Tuning a minibinder against a TonB C-terminal domain

The surface this binder covers runs along one face of a helix, through a loop bearing a tryptophan and two prolines, and onto neighbouring strands. It belongs to a TonB C-terminal domain-containing protein from Flavobacterium. All structures and binding changes here are predictions, judged by a computed score rather than by experiment.

Target sequence: MNGKVYITFVVEKDGSLSEFKILRDVGYGTGDEAIRVMKLCPKWIPGKIDGKPVRVLYSLPITIQQEK

Starting minibinder, 87 residues: MRRRWEELFRRLEEEFERRPDSLSREEREEYREAYRFFRENAESPLERRILFGIGETFYRDRLRGIRPRARPPPMLAEFFDALVRRQ

Modelled complex:
């Protein structure tokens, strides 16, 4: 395992984060914890197309160093 | 890693104290939200590793000029940058 957790989520039109998924985990509950942390994140700046807010799927790779 | 986080919080508090009235009401609230998010989610070693890893991704994208359509609020992004750039 290369130590990366891959999660996705949607940034909603109001900036809230939703629809969290774990695409790849490193074990030890790391993916679940990453989602828990991101659920506490302040609202994001939503994406726009032609000046109108849109829902954006965000892919977030997280490199976890296990101190080896 | 704990020492890096203690330095981060100390530096952020010093920066806030040096600019008490230079920030708008909205900027002050953004700062408080970012600080609370980091403080509440940096208690365990795993949490700290996760936050650092997230910051590395944001920092790498910024250096590469990648500007995603949706992005974290500016003060939160600054906290992540401060964490990763450690000097």
């Amino acid at each position: 395992m290369n130590g990366k957790v891959y999660i996705t989520f949607v940034v909603e039109k109001d900036g809230s984060l939703s629809e969290f998924k774990i695409l790849r985990d490193v074990g030890y509950g790391t993916g679940d914890e990453a989602i828990r942390v991101m659920k506490l994140c302040p609202k994001w700046i939503p994406g726009k197309i032609d000046g109108k807010p849109v829902r954006v799927l965000y892919s977030l790779p997280i490199t976890i160093q296990q101190e080896k | 890693m704990r020492r890096r986080w203690e330095e981060l919080f100390r530096r952020l508090e010093e920066e806030f104290e040096r600019r008490p009235d230079s920030l708008s009401r909205e900027e002050r609230e953004e700062y408080r939200e970012a600080y609370r998010f980091f403080r509440e989610n940096a208690e365990s070693p795993l949490e700290r590793r996760i936050l650092f890893g997230i910051g590395e991704t944001f920092y790498r994208d910024r250096l590469r000029g990648i500007r995603p359509r949706a992005r974290p609020p500016p003060m939160l992004a600054e906290f992540f940058d401060a964490l990763v750039r450690r000097q």

The binder's second and third helices meet the target helix around V37, and the third also reaches the target strand at L60 to I62. A proline-rich binder loop lies along target W44 to P46.

Edits always refer to the binder. Each variant is compared with the parent sequence, the best design so far, and its edits carry forward only if it ranks higher.

1. What do R49S and A70P do? The variant ranks far lower. In the third helix, S49 gains a hydrogen bond to the backbone of target T63, while P70 in the loop adds contacts with target G47 and Y58. However, the binder shifts and its E47 loses a salt bridge to target R36, so the local gains may come at the expense of overall fit.

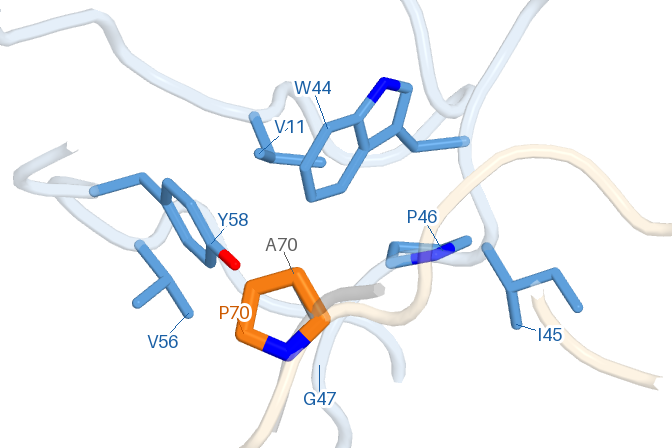
A70P beside target V11, P46 and V56, with the old side chain gray, the new one orange and target residues blue. Throughout, dashed lines are the polar contacts of just the one model drawn; the text goes by what most predictions agree on, which may be fewer bonds.

2. How do L12F, E33A and R69G fare? The ranking hardly moves. Binder position 12 has no stable contact, A33 largely lets go of target P42, and R69 only grazes the target to begin with. None of the replaced side chains appears essential.

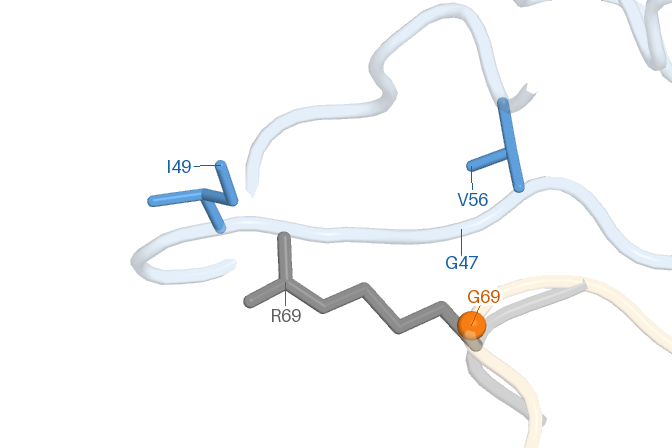
R69G near target G47, I49 and V56.

3. What about N41D with P73Y? The modelled interface deteriorates sharply. Binder position 41 stops resting against target V37, and position 73 trades target W44 for I45. A charge beside a nonpolar valine is plausibly costly, though the bulky tyrosine could also be responsible.

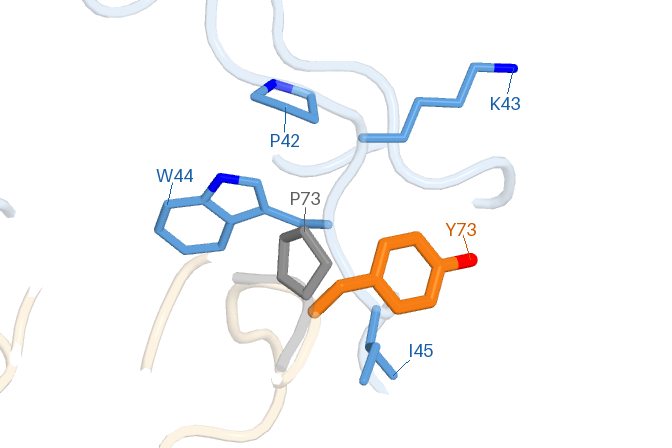
P73Y alongside target K43, W44 and I45.

4. What follows from E33H, F37L and I50V? This variant is far inferior by the score, and cannot be placed reliably on the target. In the parent sequence, F37 covers target V37 and L40 to P42, while I50 meets target T30, E33 and A34. Shrinking both may remove too much hydrophobic packing.

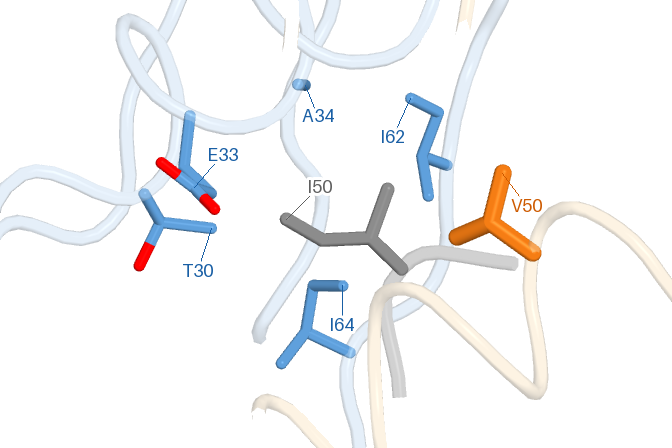
I50V overlaid on the parent pose, with target T30, E33 and A34.

5. How does the binder take G53A and A70Q? It ranks far lower, with no dependable binding arrangement. Binder G53 lies near target I62 and T63, and A70 nestles among target V11, P46 and V56. Either spot may lack room for more atoms.

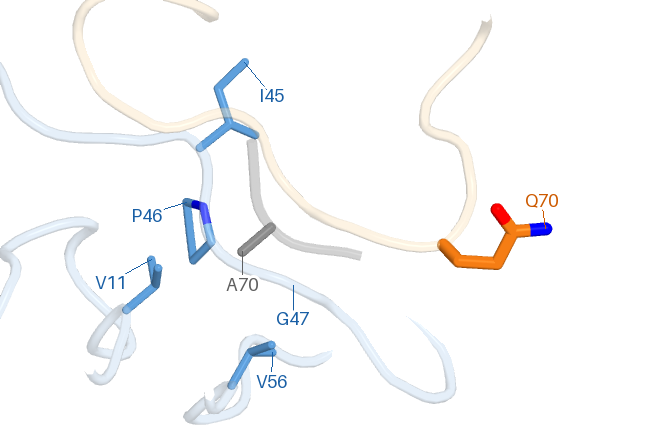
A70Q superimposed on the parent pose, among target V11, P46 and V56.

6. What happens with E40R and N41L in the second helix? The modelled interface improves, and this becomes the parent sequence. Binder L41 keeps the contact with target V37, offering a nonpolar surface that probably suits valine better than an amide does. Binder R40 only brushes target L40, while binder R48 gains a salt bridge to target E67. Neither edit can take sole credit.

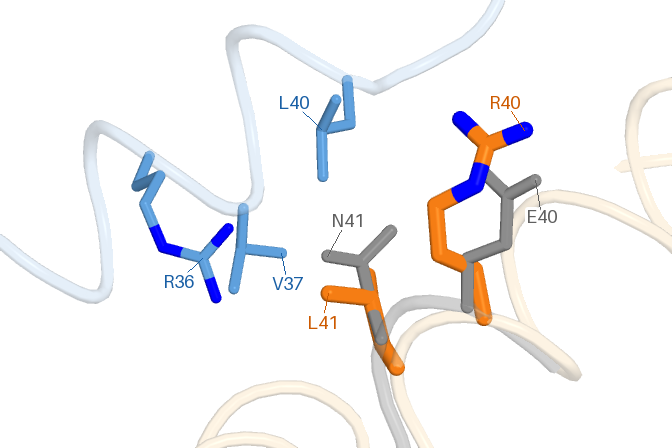
N41L and E40R opposite target R36, V37 and L40.

7. Where do R48A, I50P and R69E lead? The variant ranks far lower, and its placement is uncertain. Alanine cannot keep the salt bridge to target E67, and I50 is no longer there to cover target E33, A34 and V37. Proline, lacking a backbone amide hydrogen, may also distort the third helix.

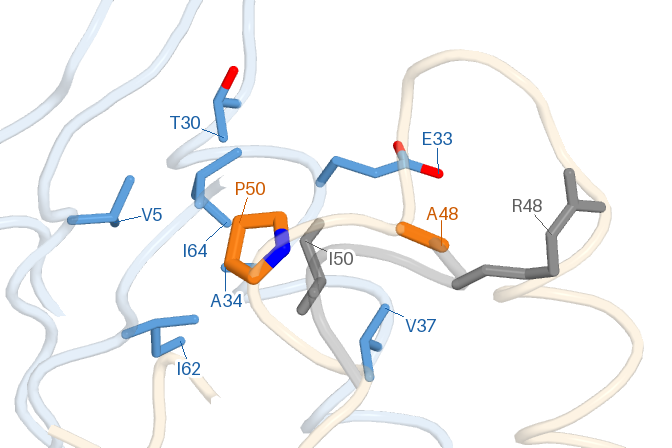
I50P and R48A overlaid on the parent pose, with target E33, A34, V37 and I62.

8. What comes of M1L, F37Y and E47A? The variant is superior by the score, and all three edits carry forward. Binder Y37 preserves the ring's packing and adds a hydrogen bond to the backbone of target V37. E47A gives up a salt bridge to target R36 but removes a negative charge beside target E33. The new bond and reduced repulsion could both help, while binder L1 has no stable contact here.

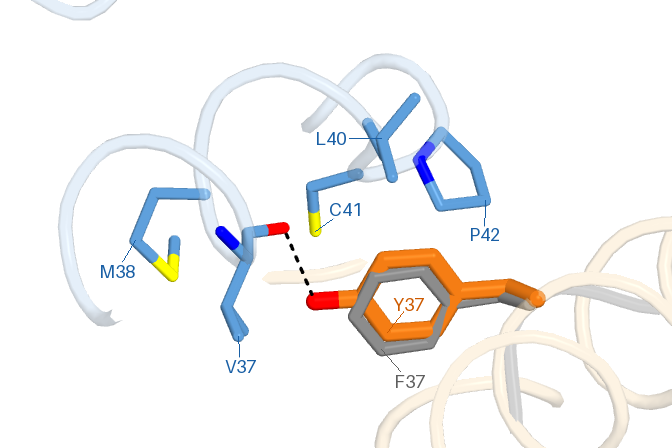
F37Y beside target V37, L40, C41 and P42.

9. How do P20A and R40S compare? The variant ranks higher and becomes the parent sequence. Position 20, in the binder's first helix, has no lasting target contact either way, and S40 loses the arginine's contact with target L40. The contacts do not explain this gain.

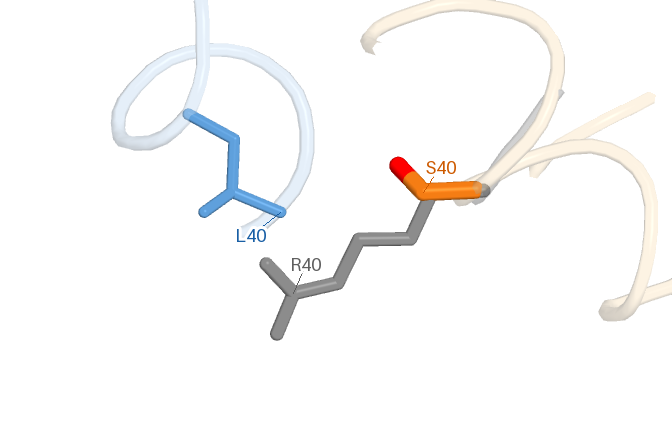
R40S next to target L40.

10. What is the effect of L41I, T57Y and A70L? The modelled interface deteriorates greatly. Binder I41 still meets target V37, but Y57 loses threonine's hydrogen bond to the backbone of target P61. Binder L70 leaves alanine's niche for target F9, W44 and Y58, suggesting that leucine does not fit the original site.

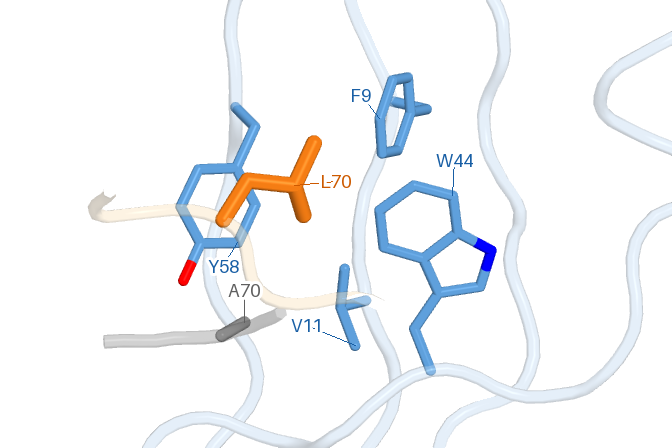
A70L near target F9, W44 and Y58, with the old binder laid onto the new pose.

11. And L46F with A70G? This variant ranks lower. In the third helix, F46 keeps target T30 and E33 and adds G29, whereas G70 only skims the residues that alanine rests against. Binder S44 and R49 also lose hydrogen bonds. The missing methyl group may matter, although the edits are not separated.

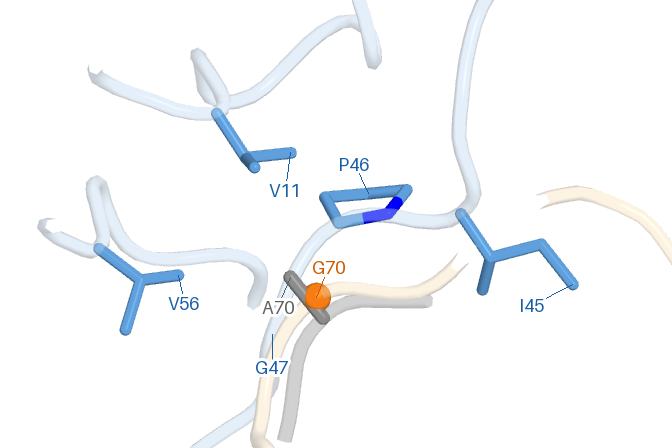
A70G among target V11, P46 and V56.

12. What do Y37F, I50H and A70Y bring? The result is far inferior by the score, with no trustworthy pose. Y37F removes the hydroxyl available to the backbone of target V37. Since the starting binder docks with phenylalanine there, the likelier problems are polar histidine at a largely hydrophobic contact and a large ring in alanine's place.

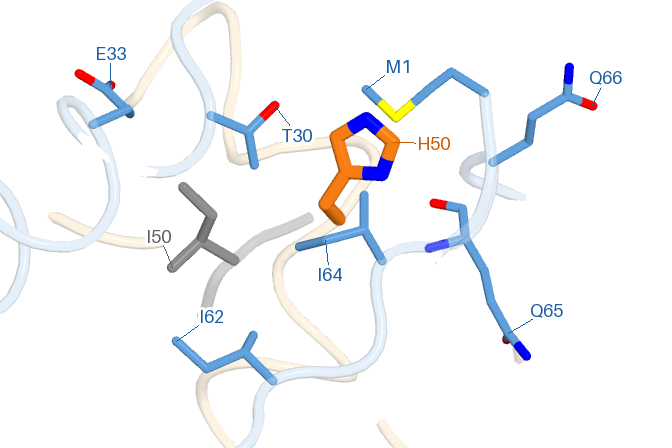
I50H superimposed on the parent pose, near target T30, E33 and I62.

13. How about E33A, S44R and L76A? The variant is about level with the parent sequence. Binder R44 replaces a hydrogen bond to target E33 with a salt bridge, but also approaches positively charged target R36, so the effects may cancel. Both alanines give up packing against target P42, which binder P73 now reaches.

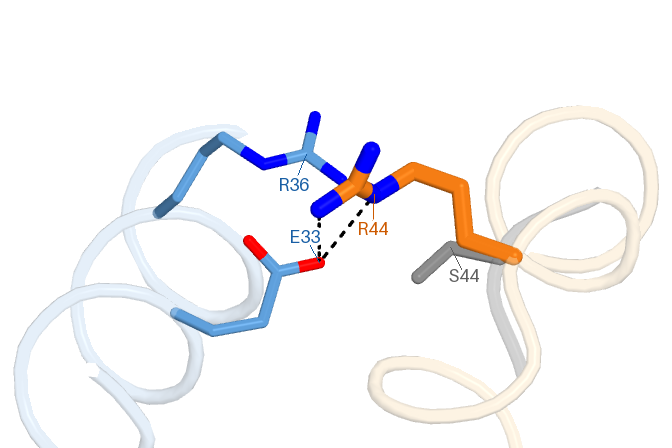
S44R with target E33 and R36.

14. What happens with L1I and L51Q? The variant ranks far lower. Binder position 1 now touches target E67 with either side chain. Position 51, in the third helix, leaves target V37 and hydrogen bonds to target T63 and Q65 as the binder shifts. These polar contacts seem a poor substitute for the original hydrophobic fit.

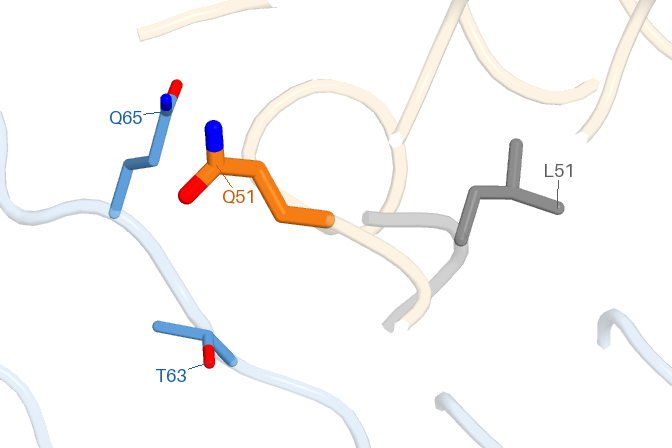
L51Q near target T63 and Q65, with the old binder laid onto the new pose.

15. What do the loop edits R69H and P73A do? The score is essentially unchanged. Binder position 69 remains peripheral, and A73 only grazes target K43 and W44, where proline sits snugly. That proline's packing appears dispensable.

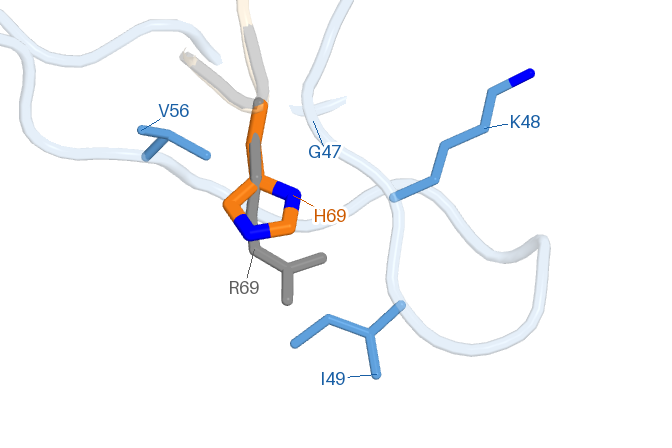
R69H near target G47, K48 and I49.

16. How do I50W and R71V fare? The modelled interface deteriorates markedly. Binder V71 keeps both its packing and its backbone hydrogen bond with target I45. Binder W50 reaches target V5 but loses target E33 and V37, and the salt bridge to target E67 disappears. The tryptophan's bulk is the likelier cause.

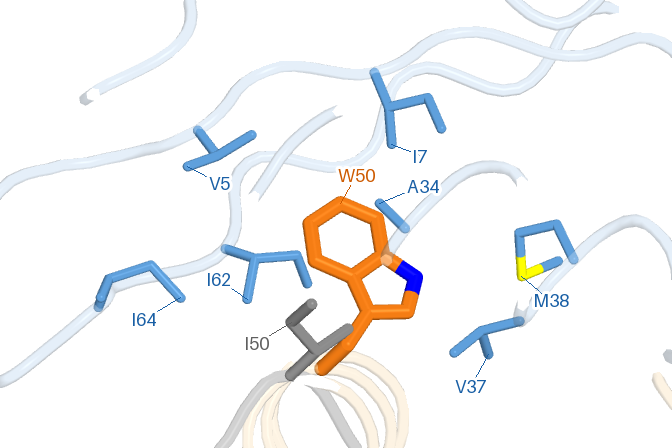
I50W amid target V5, A34, V37 and I62.

The best design is variant 9, which carries M1L, P20A, F37Y, E40S, N41L and E47A relative to the start. It ranks far higher than the starting binder, and its interface is predicted with confidence.

Final sequence: LRRRWEELFRRLEEEFERRADSLSREEREEYREAYRYFRSLAESPLARRILFGIGETFYRDRLRGIRPRARPPPMLAEFFDALVRRQ

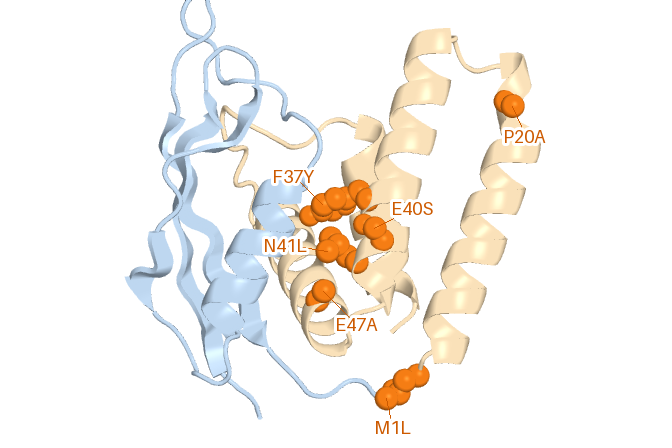
The final complex, with the target pale blue, the binder pale orange and side chains that differ from the start as orange spheres.

Against the target helix, the predictions favor a mostly hydrophobic binder face: tyrosine at 37 for packing and a hydrogen bond, leucines at 41 and 51, isoleucine at 50, and a small neutral residue at 47 near target E33. Along the target strand and tail, the best model retains binder I54, the hydrogen bonds of T57 and R49, and the salt bridge of R48. In the binder loop, it keeps alanine at 70 and a backbone hydrogen bond from position 71 to target I45, while binder positions 33 and 69 tolerate change.

The predictions disfavor variants that replace binder I50 or A70, whether with larger or smaller residues, or that put aspartate or glutamine against target V37. Because every variant combines edits, these preferences are inferences, but together they point to closely sized nonpolar side chains supported by hydrogen bonds to the target backbone.